Biochemist: One residue dominates this site, an arginine on a target strand, with a lysine close enough that a single acid on the binder reaches both. The target is a glyoxalase/fosfomycin resistance/dioxygenase domain-containing protein, and the binder is a 90-residue helical minibinder.
Target sequence: MSKPETVDEKQAAPMAPFHLAVPVHSMKEAKHFYGTILALQEGHGTTQYQIYNMWGHQLVIHDAGPTYRCLDLPVAHDEIPMPHFGVCLSVPEFQWLAKHLTTQRVTFHIKPHVRYEGTHGEQWKMFLKDPSGNNLEFKALRDATKLLAKYDV
Starting binder sequence: GEEEREENRRIAKELDELIEKDAHELDRLIKELHEEGIITEKQKEKLFDERAALVVVADDLHDYSIDIKLAKEIVEKGFNKFREKLLAFR

Backbone model:
């Protein structure tokens, strides 16, 4: 019986966790969004900031006062909001999250959808905004090894 | 202006449709080459891998390029080059 795919064959060197701090206009609304709607595990926090476990990465929300709103930067066709942040999930993780967020009645900026379905370049994407307008993207690639793909185009 | 932004949205939609169409066409062509006995299973797997990379890069160009017209030209060239590579097997 051939050896199943090992952790060494699936993993490059372990990636250092990414971390990001974002401003929010209301800690109460943000804690509801990140902790309840996104269902992220909480780490240490105070009335002025809260740490979340975002699929193994550290996300920190910071109170920036009630007038803070994220401003989208213009892009050529303005469908993709900038700035944005998020996680490239496995396909099952993406599908679970998309179903969970739909059950939570989240208003998506770009609804969960598949692109190039049935091809080897198949991928899933969704965009949503937190209560302060910070943009989140979640995506999944059929072939996760293509995350940093190059092609001579 | 708003006319320029609408033109960019139109081009981005055209690019999205082009990537969708060519992604399916090229995967189908690779499968046909293998079914016809022209390429081996190993060659098919390598071509699908290269094609997957092309589509991911094309999608990134669609999403992140400020100059969407240039992005469309670059993507068109990439798909055409890959198509020529596949046709050369015959």
């Amino acid at each position: 019986m051939s050896k199943p795919e090992t952790v060494d064959e699936k993993q490059a060197a372990p990636m250092a966790p990414f971390h990001l701090a974002v401003p929010v206009h209301s800690m109460k609304e943000a804690k509801h969004f990140y902790g309840t709607i996104l269902a992220l595990q909480e780490g240490h926090g105070t009335t002025q900031y809260q740490i979340y476990n975002m699929w193994g990465h550290q996300l920190v929300i910071h109170d920036a006062g009630p007038t803070y709103r994220c401003l989208d930067l213009p892009v050529a066709h303005d469908e993709i909001p900038m700035p944005h942040f998020g996680v490239c999930l496995s396909v099952p993780e993406f599908q679970w999250l998309a179903k969970h967020l739909t059950t939570q009645r989240v208003t998506f900026h770009i609804k969960p959808h598949v692109r190039y379905e049935g091809t080897h370049g198949e991928q899933w994407k969704m965009f949503l905004k937190d209560p302060s307008g910070n943009n989140l993207e979640f995506k999944a690639l059929r072939d996760a090894t293509k995350l940093l793909a190059k092609y001579d185009v | 202006g708003e006319e320029e932004r609408e033109e960019n949205r139109r081009i981005a939609k055209e690019l999205d449709e082009l990537i969708e169409k060519d992604a399916h066409e090229l995967d189908r062509l690779i499968k046909e080459l293998h079914e016809e006995g022209i390429i081996t299973e190993k060659q098919k797997e390598k071509l699908f891998d290269e094609r997957a990379a092309l589509v991911v890069v094309a999608d990134d160009l669609h999403d992140y390029s400020i100059d969407i017209k240039l992005a469309k030209e670059i993507v068109e060239k990439g798909f055409n080059k890959f198509r020529e590579k596949l046709l050369a097997f015959r």

Structural biologist: The arginine is R115 and the lysine K125, both bridged by the binder's D59. Around them lie loops carrying the target's H77, D78, Y116, H120, K146 and Y151. Everything here, from the poses to the effects on binding, is calculated from structural models and has not been measured.

Biochemist: Begin at the binder's helix 1, where R9 lies against the target's H77 and forms a salt bridge with D78. What does R9K do?

Structural biologist: It is predicted to be harmless, with no real change, so the working design stays as it is. K9 keeps the salt bridge with the target's D78 and now rests on D78 rather than H77. Retaining the positive charge probably explains the tolerance.

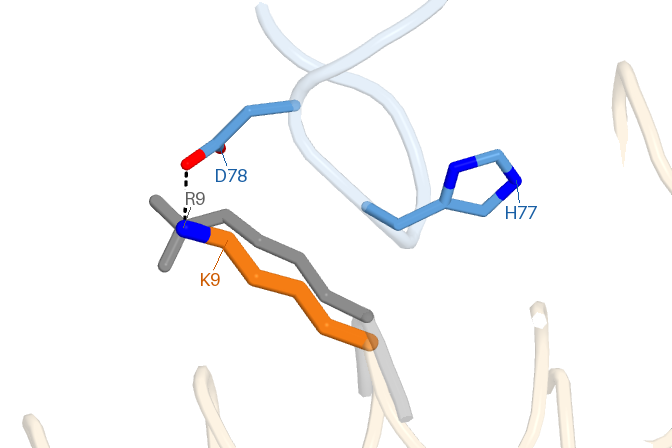
R9K on the binder beside the target's H77 and D78, with the old side chain in gray, the new one in orange and the target's residues in blue. Dashes in these pictures mark polar contacts in a single prediction; some don't hold up in repeat predictions, and the text doesn't count them.

Biochemist: And if the charge goes too, with R9N?

Structural biologist: Also predicted to be harmless, and again not adopted. N9 touches the target's H77 and D78 and hydrogen-bonds to D78, both side chain and backbone. The neighboring N8 loses its contact with H77. It seems a polar group that can hydrogen-bond to D78 is enough here, even without a charge.

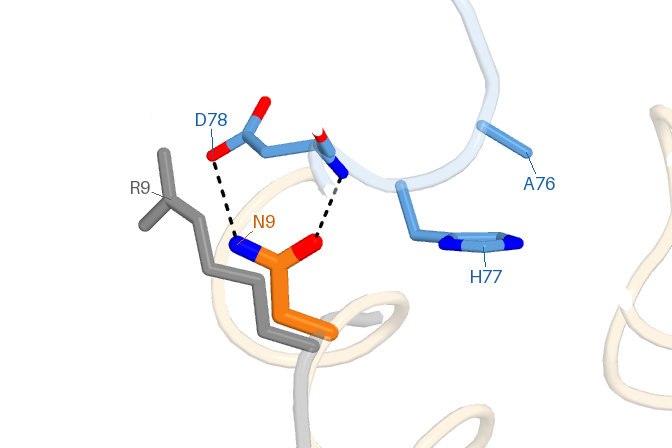
R9N on the binder, with the target's A76, H77 and D78.

Biochemist: The next round pairs H24V on helix 1 with F48Q on helix 2. H24 hydrogen-bonds to the backbone of the target's E117 and touches T119, while F48 sits against H120.

Structural biologist: Together they are predicted to be strongly harmful, so the working design keeps H24 and F48. V24 has no steady contact with the target, whereas Q48 still lies against H120. Nearby, the binder's D27 loses its contact with T119 and its hydrogen bond to the H120 backbone. Valine's side chain cannot hydrogen-bond, which may be part of the problem, but the pair was not separated.

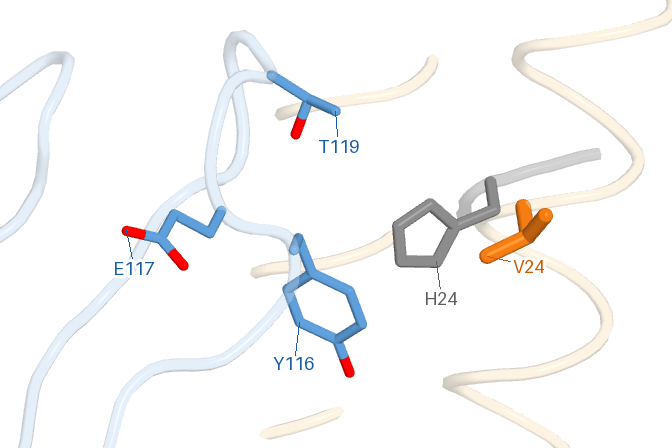
H24V on the binder, with the target's Y116, E117 and T119.

Biochemist: Now four substitutions at once: D16S and D27E on helix 1, A53S on helix 2 and I66R in a loop. D16 has a salt bridge with the target's R115, D27 works at T119 and H120, A53 touches K146, and I66 is only marginally near A76.

Structural biologist: The set is predicted to be helpful, and all four enter the working design. S16 loses its contact with R115, though the binder's D63 picks up a salt bridge there. E27 keeps D27's hydrogen bonds to H120, S53 adds one to K146, and R66 stays at the margin near V75 and A76. N8 loses its contacts with A76 and H77. The new polar contact at K146 may contribute, but nothing here isolates any one substitution.

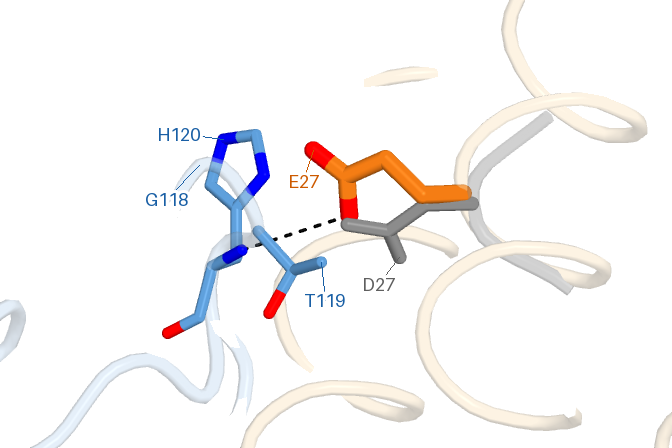
D27E on the binder, with the target's G118, T119 and H120.

Biochemist: On helix 3, I74 rests against the target's V153. Does trimming it with I74A matter?

Structural biologist: The change is predicted to be harmless and is not carried forward. A74 still meets V153, so a small nonpolar side chain appears to suffice. Elsewhere in the model, N8 touches H77 again and E50 hydrogen-bonds to Y151.

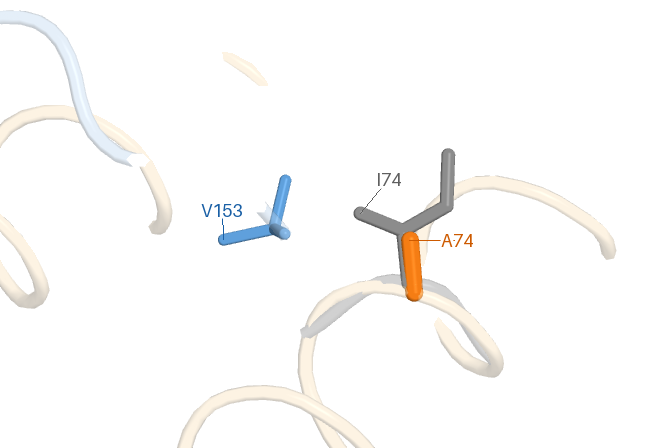
I74A on the binder, with the target's V153.

Biochemist: Another set of four: I19L on helix 1, V56F and V57M on helix 2, and S65D in a loop. I19 lies on the target's Y116, V56 on K146 and A149, V57 on A149, K150 and Y151, and S65 only grazes A76.

Structural biologist: This combination is predicted to be strongly harmful, and the working design takes none of it. The model no longer places the binder dependably, so the new side chains' contacts can't be read. One possibility is that the larger side chains at 56 and 57 crowd a closely filled surface, but the round cannot say which substitution is at fault.

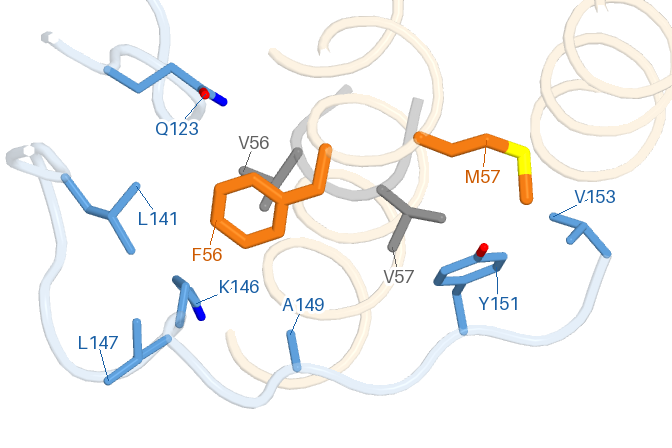
V56F and V57M on the binder, with the target's Q123, L141, K146, L147, A149, Y151 and V153.

Biochemist: Back to the charged center, with D59Q and Y64W, both on helix 2. D59 bridges the target's R115 and K125 and hydrogen-bonds to Y116. Y64 touches I80 and H84 and hydrogen-bonds to E137.

Structural biologist: Predicted to be strongly harmful, so D59 and Y64 stay. Again the binding pose becomes unreliable. Glutamine is neutral, so it cannot form salt bridges with R115 and K125, and that is a plausible cause. Y64W changed alongside it, however, so the blame remains shared.

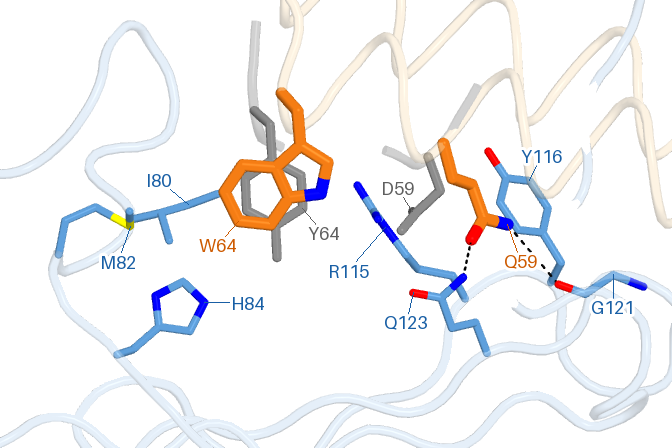
D59Q and Y64W on the binder, with the target's I80, M82, H84, R115, Y116, G121 and Q123.

Biochemist: I19L returns, this time with K81R on helix 3. K81 sits at the edge, near the target's D152.

Structural biologist: This pair is predicted to be helpful, and both substitutions join the working design. L19 keeps the nonpolar contact with Y116, and R81 now lies against V153. Around R115, S16 gains hydrogen bonds and E20 a salt bridge, while D63 gives up its own. Stronger polar engagement of R115 could explain the gain, though the two substitutions can't be ranked. I19L is at least acceptable in this company.

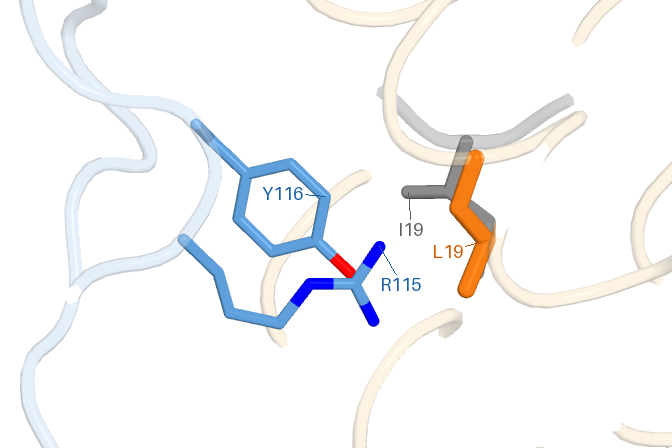
I19L on the binder, with the target's R115 and Y116.

Biochemist: Next come A23I and E27G on helix 1, S53V on helix 2 and G78A on helix 3. A23 touches the target's Y116, E27 hydrogen-bonds to H120, S53 hydrogen-bonds to K146, and G78 has no steady contact.

Structural biologist: As a group they are predicted to be strongly harmful, and the working design is unchanged. No trustworthy pose emerges. Glycine and valine side chains cannot make the hydrogen bonds that E27 and S53 supply, which likely hurts, but the separate contributions are unknown.

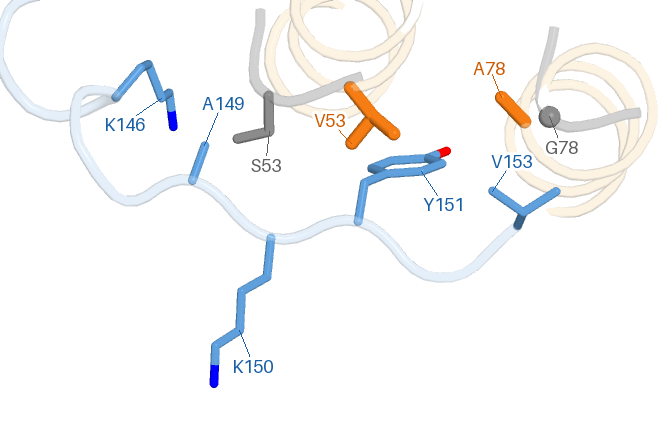
S53V and G78A on the binder, laid onto the earlier design's pose, with the target's K146, A149, K150, Y151 and V153.

Biochemist: What about an aromatic facing Y116? This round has E20W and A23G on helix 1. E20 pairs with the target's R115 and hydrogen-bonds to the Y116 backbone, and A23 touches Y116.

Structural biologist: The pair is predicted to be strongly harmful and is left out. W20 and G23 make only slight contact with Y116, and E20's salt bridge and hydrogen bond are gone. Contacts also drop away from R9 to H77, from S16's backbone to R115 and from H24 to T119. Replacing an acid beside an arginine with a neutral ring probably costs more than it returns, though A23G may add to the damage.

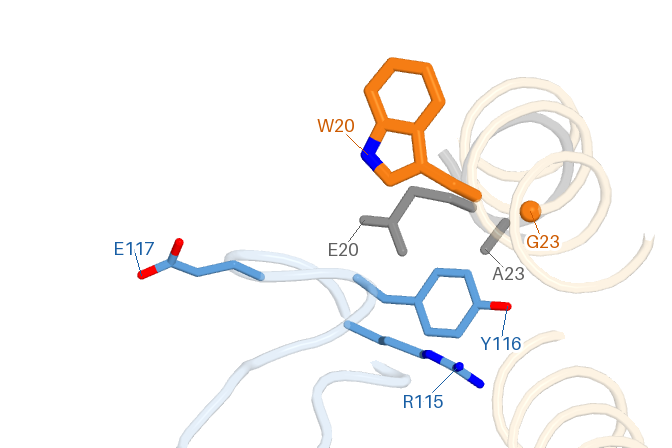
E20W and A23G on the binder, with the target's R115, Y116 and E117.

Biochemist: A single change now, N8W on helix 1, where N8 lightly touches the target's A76 and H77.

Structural biologist: It is predicted to be strongly harmful, and N8 stays. Since nothing else changed, the effect belongs to this substitution. The model loses a dependable pose, so the contacts can't show why. Tryptophan's bulk is the likeliest reason.

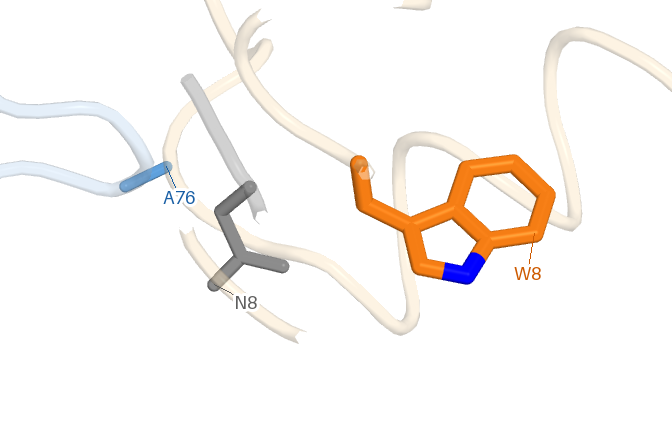
N8W on the binder, laid onto the earlier design's pose, with the target's A76.

Biochemist: On helix 2, R51 hydrogen-bonds to the target's T119. Does R51M throw away something useful?

Structural biologist: Apparently not: it is predicted to be helpful, and M51 enters the working design. The hydrogen bond to T119 disappears, but M51 settles against H120, and H24 gains a hydrogen bond to the E117 backbone. A nonpolar side chain seems to suit the face of H120 better than a charged one at this position.

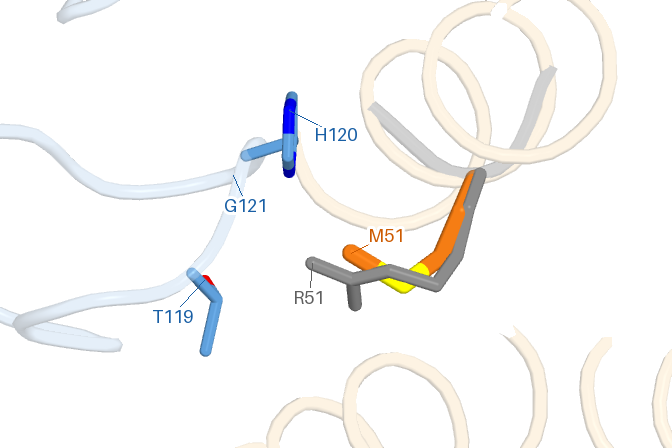
R51M on the binder, with the target's T119, H120 and G121.

Biochemist: R5K, near the start of helix 1? R5 is only loosely near the target's A76 and D78.

Structural biologist: Predicted to be harmless, and not adopted. K5 stays loosely near D78 and leaves A76. The charge is the same and the contact was slight to begin with, so little was at stake.

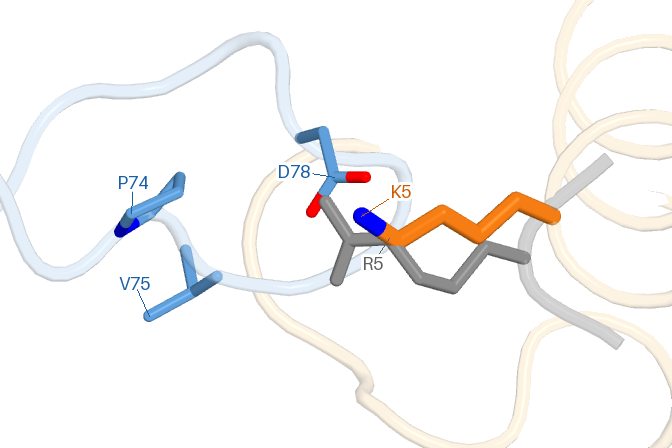
R5K on the binder, with the target's P74, V75 and D78.

Biochemist: Two changes on helix 3: I68N and G78F. I68 skims the target's A76 and H77, and G78 skims V153.

Structural biologist: Together they are predicted to be harmless, with no gain to carry forward. N68 loses steady contact, while F78 lies against Y151 and V153. I74, however, loses its own contact with V153. The new aromatic contact may simply be offset by what is lost.

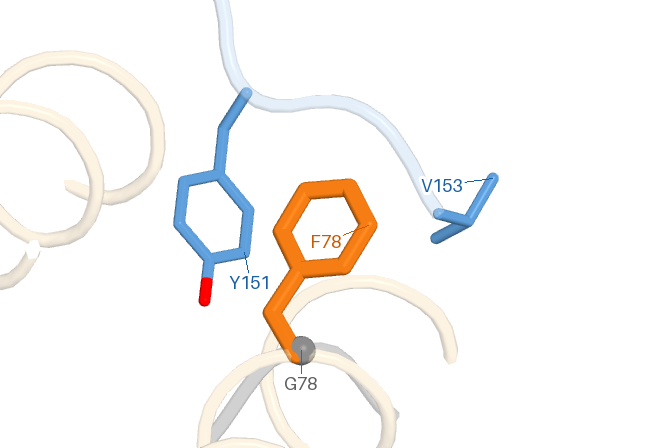
G78F on the binder, with the target's Y151 and V153.

Biochemist: Then R66K in the loop and F82I on helix 3. R66 lies at the fringe near the target's P74 and A76, and F82 near Y151.

Structural biologist: This pair, too, is predicted to be harmless, and the working design keeps R66 and F82. K66 remains slightly in touch with A76, and I82 rests on Y151. At R115, S16 and E20 lose their contacts while D63 gains a salt bridge. One acid taking over from another may explain the even result.

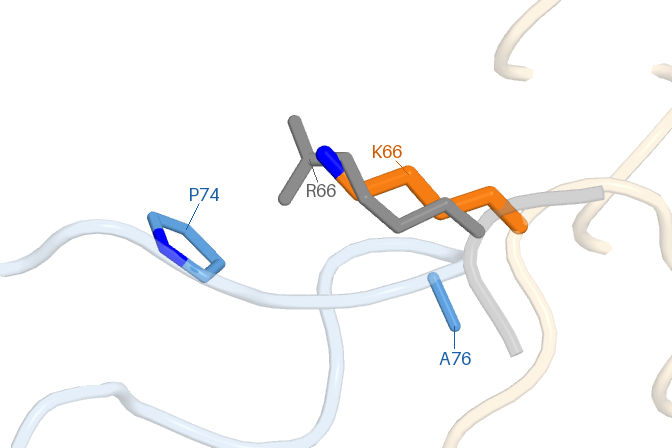
R66K on the binder, with the target's P74 and A76.

Biochemist: Four more: E20Q on helix 1, with E50I, S53K and D63G on helix 2. E20 pairs with the target's R115, E50 hydrogen-bonds to Y151, S53 to K146, and D63 bridges K125 and touches I80.

Structural biologist: They are predicted to be strongly harmful, and none is kept. The pose is no longer dependable. Three acids vanish and a lysine arrives near the target's K146, so charge is the natural suspect, but no single substitution can be blamed.

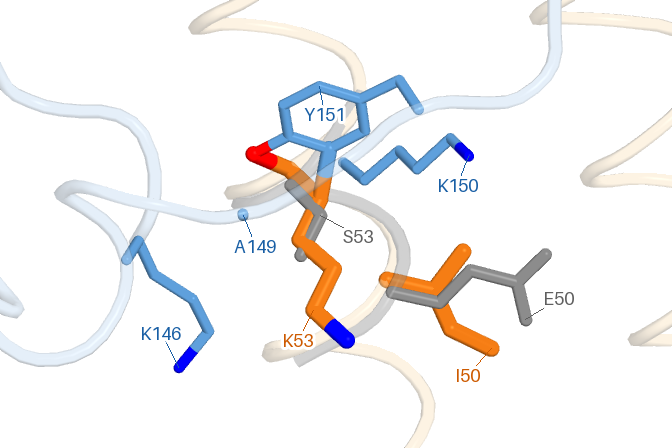
S53K and E50I on the binder, with the target's K146, A149, K150 and Y151.

Biochemist: So which design stands at the end?

Structural biologist: The one carrying D16S, I19L, D27E, R51M, A53S, I66R and K81R. It is predicted to be far better than the start.
Best design sequence: GEEEREENRRIAKELSELLEKDAHELERLIKELHEEGIITEKQKEKLFDEMASLVVVADDLHDYSRDIKLAKEIVEKGFNRFREKLLAFR

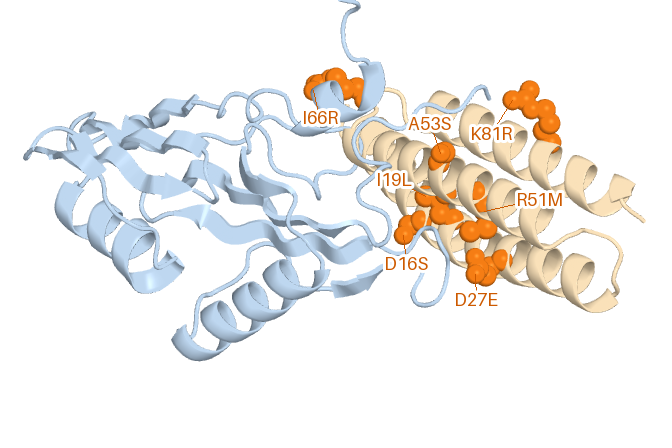
The whole complex, with the target in pale blue, the binder in pale orange and the side chains that differ from the start as orange spheres.

Biochemist: What does this target want from a binder?

Structural biologist: The predictions favor acids facing its basic center: E20 toward R115, and D59 and D63 toward K125. Every round that removed one was harmful, though always alongside other changes. Not every nearby position needs an acid, since S16 serves in the best design.

Around that center, they favor a nonpolar L19 and a small A23 at Y116, H24 at the E117 backbone, and E27 with M51 at H120. Toward K146 and Y151, D49, S53 and E50 supply polar contacts, while L54, V56 and V57 provide modest nonpolar ones. Position 9 needs only a polar partner for D78: arginine, lysine and asparagine all pass.

Biochemist: And what should a designer avoid?

Structural biologist: Tryptophan at position 8 is the clearest warning, because it was tested alone. With less certainty, avoid neutralizing the acids, placing a lysine at 53, or enlarging 56 and 57. The edges are forgiving: R5K and I74A each change little, so effort there is predicted to matter less than protecting the center.